The target is an ESAT-6-like protein from Nocardia.

Target sequence: MSTPEPAVSADLEQVKALGVTALGIANQCRDGLTALEADVREVLEGWTGNNSDAFSAGWDEFHQGAVEVWDALVELASKLGVTADTLRTTDQTSATGTSLNMT

Starting antibody Fv, numbered sequentially along each chain: VH: QVQLVQSGAEVKKPGASVKVSCKASGYIFLAYDLHWVRQAPGQGLEWMGRIDPYSGSTKYAPRLQDRVTMTRDTSTSTVYMELSSLRSEDTAVYYCARPNGSTGGFYLSIVYWGQGTTVTVSS VL: DVVMTQSPLSLPVTLGQPASISCKSSQSLQFTKSYNELNWFQQRPGQSPRRLIYKGSTRDSGVPDRFSGSGSGTDFTLKISRVEAEDVGVYYCMQGLQLPLTFGQGTRLEIK

In silico complex, binder last:
Amino acid sequence: MSTPEPAVSADLEQVKALGVTALGIANQCRDGLTALEADVREVLEGWTGNNSDAFSAGWDEFHQGAVEVWDALVELASKLGVTADTLRTTDQTSATGTSLNMT
Amino acid sequence: QVQLVQSGAEVKKPGASVKVSCKASGYIFLAYDLHWVRQAPGQGLEWMGRIDPYSGSTKYAPRLQDRVTMTRDTSTSTVYMELSSLRSEDTAVYYCARPNGSTGGFYLSIVYWGQGTTVTVSS
Amino acid sequence: DVVMTQSPLSLPVTLGQPASISCKSSQSLQFTKSYNELNWFQQRPGQSPRRLIYKGSTRDSGVPDRFSGSGSGTDFTLKISRVEAEDVGVYYCMQGLQLPLTFGQGTRLEIK
């Protein structure tokens, strides 16, 4: 059981800052992945045979995983931003009592 | 839910410029590229370019790169497409569109479309 | 630029009958062995395009199962097993392998 205190407000700012950080990481990964995709396409162009097939299969597995990580980071950033703003808005409208969770 | 809401129809004279807006909502604006695609009356679809709203970086179709400029305003989650030196063949419906990063090619499989903006260029 | 060629450009079909639309690309759209960067869109009269199929054969959410995509490399097909009145419109293939994104010319599906 907890009581309202200034630490709740600091926690909300830290949560929002984490959301902004996650978005930044997501964009860096996207940019890196996009550049790597271009290089992989260049390497695969005109390259055939069993080694090319093995490389393509490994890349597909890696690419699928990278897209999933990016999706998760974007989703995390969204939830941390919405959650932090929701909690801050609730805190500001509730005089000073125990906060109610909001969605 | 993802929404892309575009500015209203425009009528322009040859040689003028037009600036169409696309306001995004229902997702993190900075996380996804926005593309512009146009369709002349009774014609097919032509890709014009895309913008990364995080960095502002752009890529334009070679046919249009001397006349098209895409910008964004991150505070309003809005992308703008400006086409200059308008000609009658620029008469078209202009769409903004967003890829779905989780379901296709990472940034190239368009799935969400705005309602379209009719631009008429007539002398 | 990757050139996308559709056929036929006009497709009159009797209600309840199958329809088939071909799309050919000037170069392979196979990104990996797992999928092709080929998309199909439907544009009903007066509406924005709607994605039907992506990765060559994967049906998008909410798309009826009478729509199916097949093909690989440079040759792709969209099939409608039983055409309904609501299927009237123009169908486009699009390659998403590289910029600029390029579309087929469109196939106008009509009920005859």

All structures and effects on binding described here are computed, and none has been tested by experiment.

## Heavy-chain Gly101

What does threonine in place of heavy-chain Gly101 do, where glycine only grazes target Val67, Trp70 and Asp71?

Prediction: The swap is harmful, so the starting design remains the reference, the best design so far. Threonine brushes only Asp71, and despite new contacts elsewhere, the heavy chain loses packing against target Leu23, Trp70 and Val74. Its branched side chain may unsettle the loop.

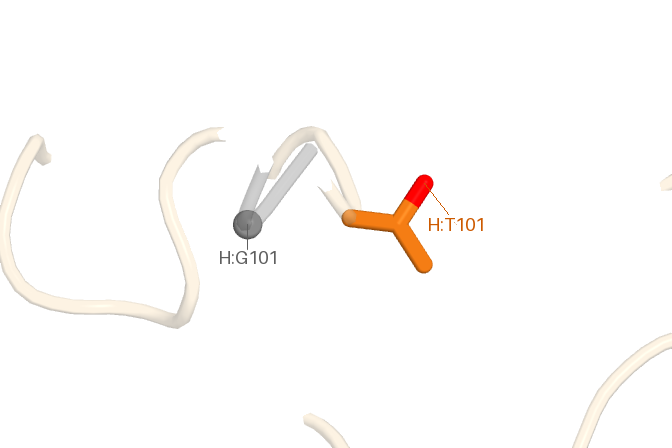
Threonine (orange) in place of heavy-chain Gly101 (gray), with no target residue (otherwise blue) near enough to draw. Dashes in these pictures mark polar contacts in a single prediction; the discussion ignores those that don't recur across predictions.

## Heavy-chain Tyr107

Heavy-chain Tyr107 lies against target Arg30 and hydrogen-bonds to it. Can threonine stand in?

Prediction: The swap is tolerated but not adopted. Threonine gives up both contacts and just reaches target Glu37, suggesting that they contribute little.

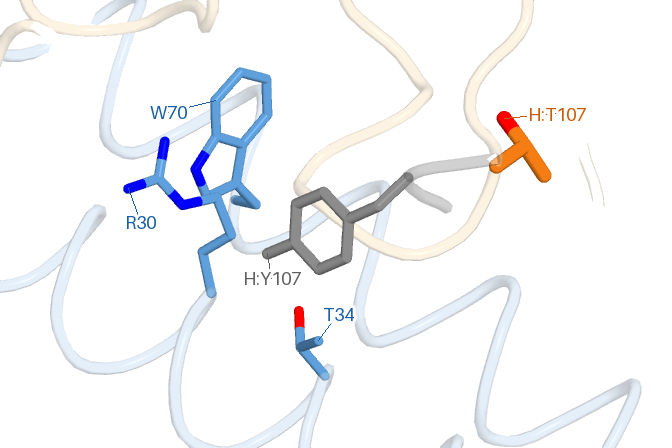
Threonine in place of heavy-chain Tyr107, with target Arg30, Thr34 and Trp70.

## Heavy-chain Ala31

Heavy-chain Ala31 touches target Val74, and its backbone hydrogen-bonds to target Arg30. How does valine fare here?

Prediction: This variant is inferior by the score. It has no reliable modeled pose, so crowding by the extra methyl groups is only a guess.

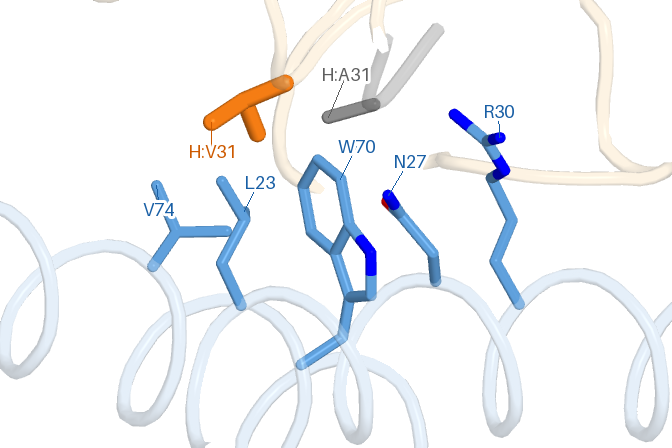
Valine in place of heavy-chain Ala31, with target Arg30, Trp70 and Val74.

## Heavy-chain Ala31 again

What about tryptophan in place of heavy-chain Ala31, beside the same target Arg30 and Val74?

Prediction: Tryptophan is very damaging, and the antibody's placement is again uncertain. The penalty grows with side-chain size, which suggests a tight space.

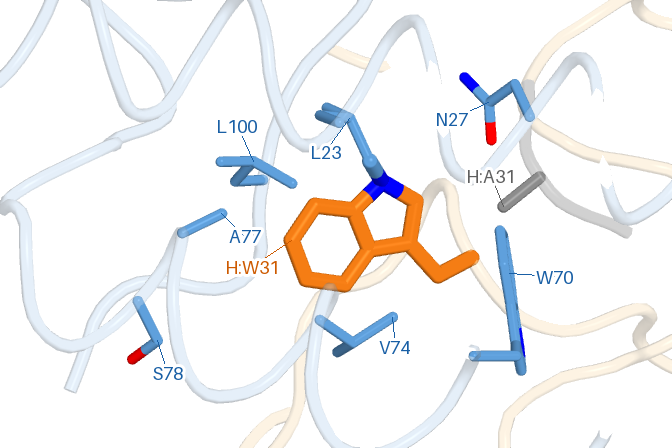
Tryptophan in place of heavy-chain Ala31, with target Leu23, Trp70 and Val74.

## Heavy-chain Ile28

Heavy-chain Ile28 rests on target Val74, Ala77 and Ser78. What happens with arginine in its place?

Prediction: The swap is very harmful. No dependable pose emerges, perhaps because this largely nonpolar patch cannot repay the cost of pulling a charge out of water.

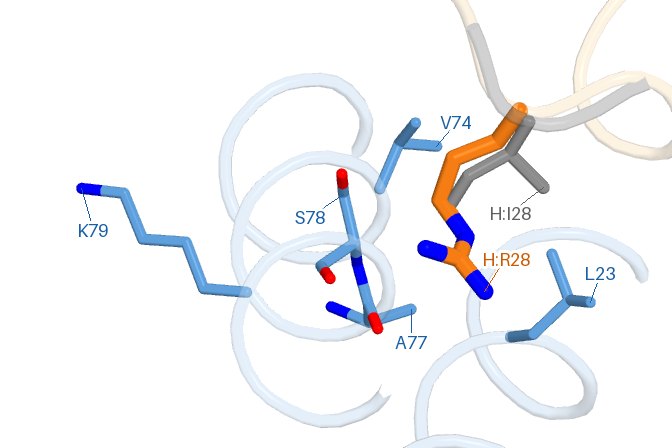
Arginine in place of heavy-chain Ile28, overlaid on the reference pose with target Val74, Ala77 and Ser78.

## Heavy-chain Asp52

Heavy-chain Asp52 forms a salt bridge with target Arg30 but sits near the like-charged target Asp31. What does tyrosine do here?

Prediction: Tyrosine is helpful, and this variant becomes the reference. It packs against Arg30 and hydrogen-bonds to target Asn27. These contacts, plus relief from repulsion, apparently outweigh several costs at Arg30, which loses the salt bridge, the bond to heavy-chain Ala31 and packing with heavy-chain Tyr107, and now lies near the positive heavy-chain Arg50.

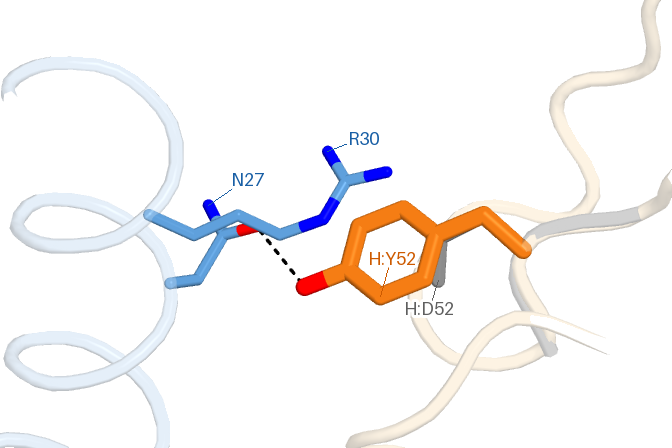
Tyrosine in place of heavy-chain Asp52, with target Asn27 and Arg30.

## Back to heavy-chain Ile28

In the new reference, heavy-chain Ile28 touches target Val74 and Ser78. How does phenylalanine compare?

Prediction: By the score, it is inferior. The ring keeps both contacts and reaches target Leu23, and the third heavy-chain loop gains contacts too. However, heavy-chain Leu30 leaves Leu23 and heavy-chain Tyr32 leaves target Trp70, so the ring may be displacing its neighbors.

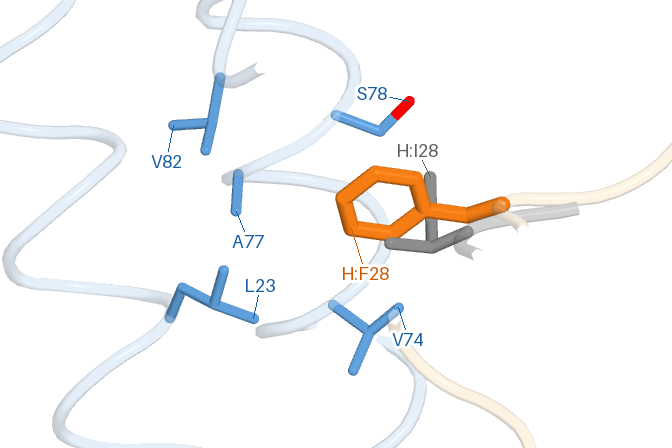
Phenylalanine in place of heavy-chain Ile28, with target Leu23, Val74 and Ser78.

## Light-chain Phe31

Light-chain Phe31 nestles against target Glu37, Arg41 and Trp59. What follows from arginine in its place?

Prediction: The swap is severely damaging. The antibody shifts, arginine merely skims target Asp60 and His63, and the heavy chain loses packing on target Leu23 and Trp70 while gaining other contacts. Loss of the ring and repulsion from Arg41 are plausible causes.

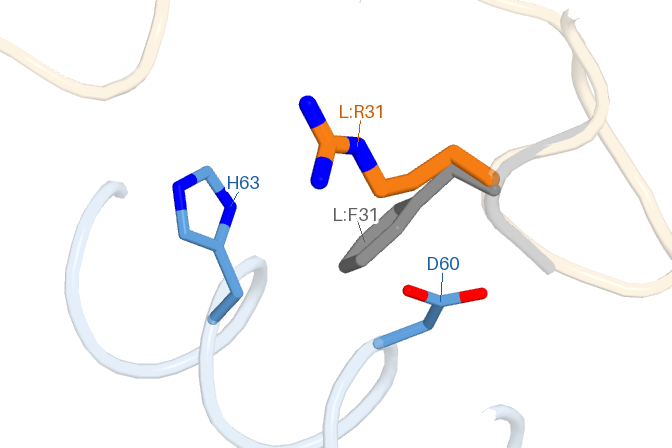
Arginine in place of light-chain Phe31, with target Asp60 and His63.

## Heavy-chain Tyr52

Heavy-chain Tyr52 hydrogen-bonds to target Asn27 and leans on target Arg30. What if tryptophan takes over?

Prediction: The variant is far inferior by the score and cannot be placed with confidence. Tryptophan is wider and lacks the hydroxyl, so being aromatic is probably not enough here.

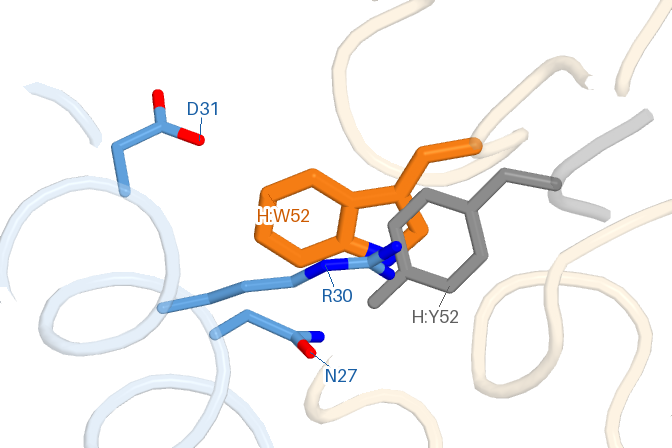
Tryptophan in place of heavy-chain Tyr52, with target Asn27, Arg30 and Asp31.

## Light-chain Thr32

Light-chain Thr32 touches target Leu44 and Asp60, hydrogen-bonding to the latter. How does leucine do instead?

Prediction: Leucine is very harmful, leaving the pose uncertain. Its side chain cannot donate a hydrogen bond, which likely makes it a poor partner for Asp60.

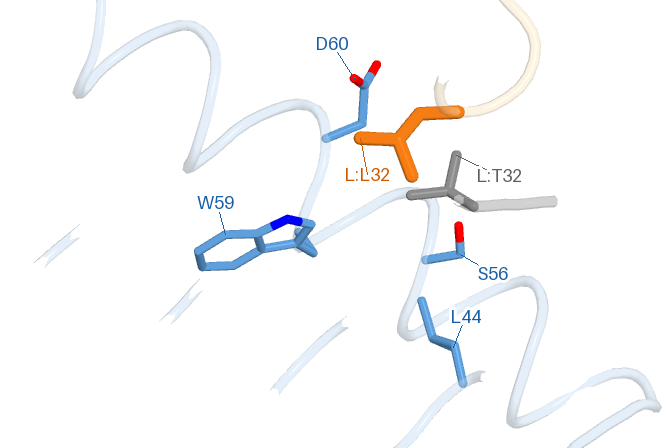
Leucine in place of light-chain Thr32, with target Leu44 and Asp60.

## Light-chain Ser28

Light-chain Ser28 makes no consistent contact with the target. Does threonine in its place matter?

Prediction: The swap is harmful. Threonine has no lasting contact either, yet heavy-chain Leu30 and Thr74 lose their respective packing on target Leu23 and Ala84. The local contacts do not explain this.

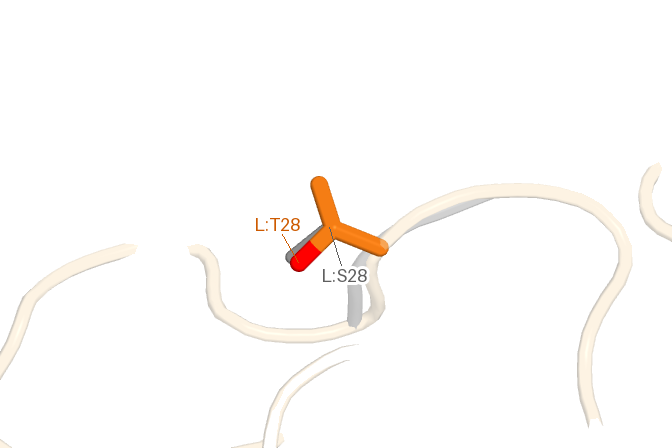
Threonine in place of light-chain Ser28, with no target residue near enough to draw.

## Heavy-chain Tyr54

Heavy-chain Tyr54 covers target Leu23 and Asn27. What is the effect of serine here?

Prediction: Serine is highly damaging, and the model finds no trustworthy pose. A hydroxyl remains, so the missing ring's reach and packing surface probably account for the result.

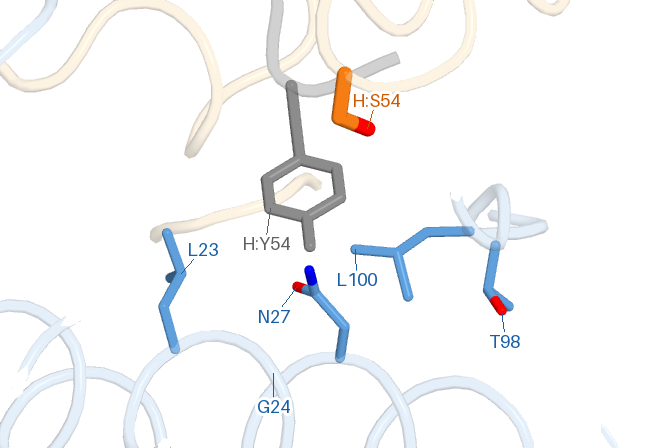
Serine in place of heavy-chain Tyr54, with target Leu23, Gly24 and Asn27.

## Light-chain Ser28 again

What about lysine in place of light-chain Ser28, which has no regular partner on the target?

Prediction: Lysine is harmless, though it is not carried forward. It also lacks a steady partner, while a contact forms elsewhere and others lapse. Size alone therefore seems unlikely to explain the threonine result.

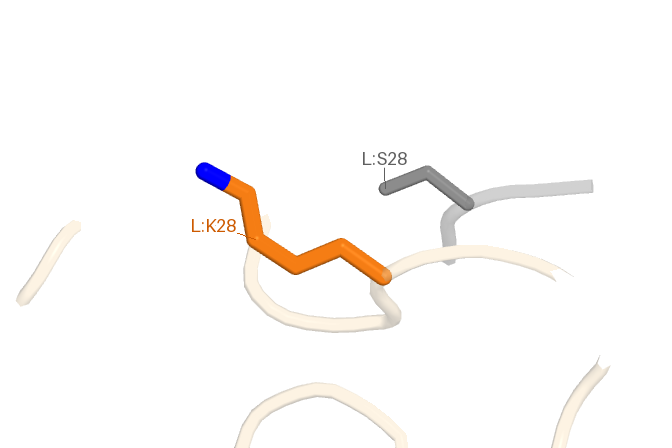
Lysine in place of light-chain Ser28, with no target residue close enough to show.

## Back to light-chain Phe31

How does asparagine in place of light-chain Phe31 suit the ring's site on target Glu37, Arg41 and Trp59?

Prediction: This variant is far inferior by the score, with no reliable pose. Both a long and a short polar replacement fare badly, suggesting that the site needs a broad nonpolar face.

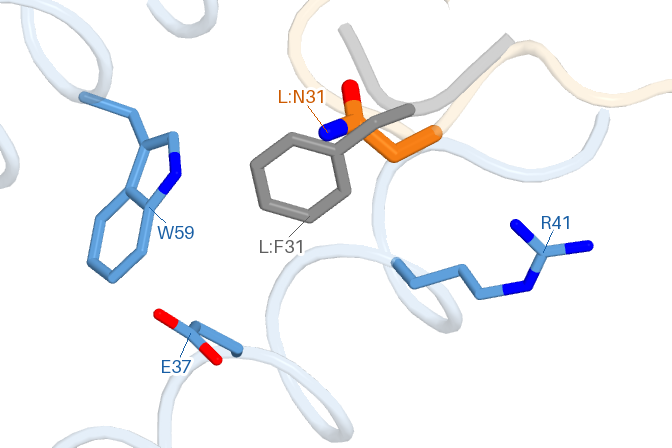
Asparagine in place of light-chain Phe31, overlaid on the reference pose with target Glu37, Arg41 and Trp59.

## Back to heavy-chain Gly101

Heavy-chain Gly101 now makes only glancing contact with target Trp70 and Asp71. What does proline bring?

Prediction: Proline is advantageous and joins Tyr52 in the reference's heavy chain. It packs against Trp70, and other antibody residues gain contacts with target Thr34, Val40 and Ser56. Unlike threonine, its compact ring may hold the loop in a shape that fits.

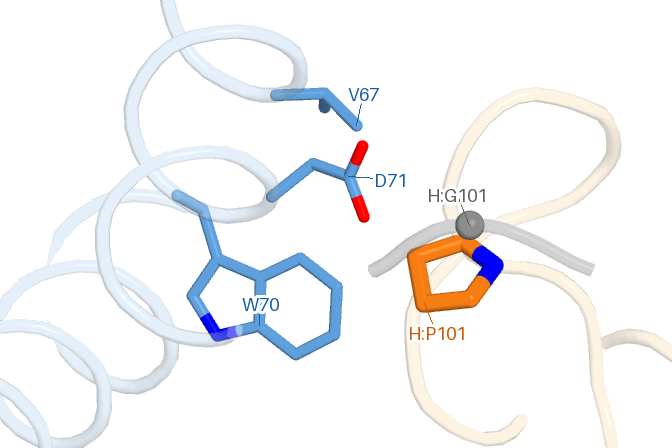
Proline in place of heavy-chain Gly101, with target Val67, Trp70 and Asp71.

## Heavy-chain Tyr32

Heavy-chain Tyr32 sits against target Trp70. What changes with phenylalanine in its place?

Prediction: The swap is tolerated, and the reference keeps tyrosine. Phenylalanine makes the same contact, so the hydroxyl appears dispensable.

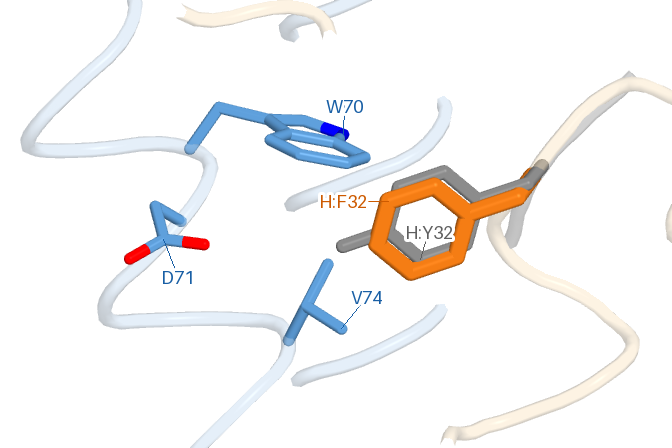
Phenylalanine in place of heavy-chain Tyr32, with target Trp70, Asp71 and Val74.

## Heavy-chain Ile28 revisited

Heavy-chain Ile28 currently meets target Val74, Ala77 and Ser78. How does its isomer leucine perform?

Prediction: Leucine is superior by the score and is kept. It retains Val74 and trades the other contacts for target Val82 and Thr83, while heavy-chain Thr74 in the framework gains a hydrogen bond to target Asp85. Branching farther from the backbone may let it settle against this target loop.

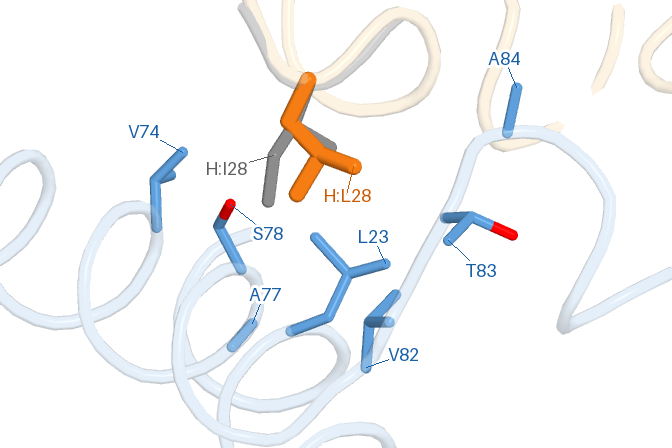
Leucine in place of heavy-chain Ile28, with target Val74, Val82 and Thr83.

## What the predictions favor

The best design is far superior to the start by the score. It carries three heavy-chain swaps: leucine in place of Ile28, tyrosine in place of Asp52 and proline in place of Gly101.

Final sequence: VH: QVQLVQSGAEVKKPGASVKVSCKASGYLFLAYDLHWVRQAPGQGLEWMGRIYPYSGSTKYAPRLQDRVTMTRDTSTSTVYMELSSLRSEDTAVYYCARPNPSTGGFYLSIVYWGQGTTVTVSS VL: DVVMTQSPLSLPVTLGQPASISCKSSQSLQFTKSYNELNWFQQRPGQSPRRLIYKGSTRDSGVPDRFSGSGSGTDFTLKISRVEAEDVGVYYCMQGLQLPLTFGQGTRLEIK

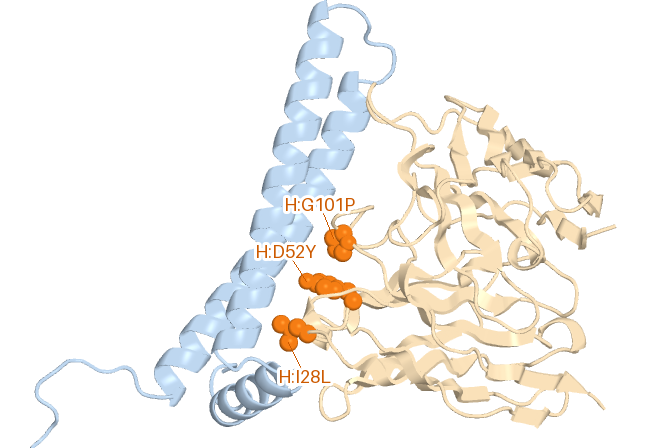
The final complex, with the target pale blue, the antibody pale orange and the swapped side chains as orange spheres.

On the heavy chain, the predictions favor closely fitted packing: leucine at 28 against target Val74 and the nearby loop, a small alanine at 31, and both proline at 101 and tyrosine or phenylalanine at 32 against target Trp70. Tyrosines at heavy-chain 52 and 54 suit the helical face formed by target Leu23, Asn27 and Arg30.

On the light chain, they favor phenylalanine at 31 against target Glu37, Val40 and Arg41, and a small hydrogen-bond donor, threonine, at 32 beside target Asp60.

The models argue against arginine or phenylalanine at heavy-chain 28, added bulk at heavy-chain 31, tryptophan at heavy-chain 52, and threonine at heavy-chain 101 or light-chain 28. They also disfavor trading the ring of heavy-chain Tyr54 or light-chain Phe31 for a polar side chain, or putting leucine in place of light-chain Thr32.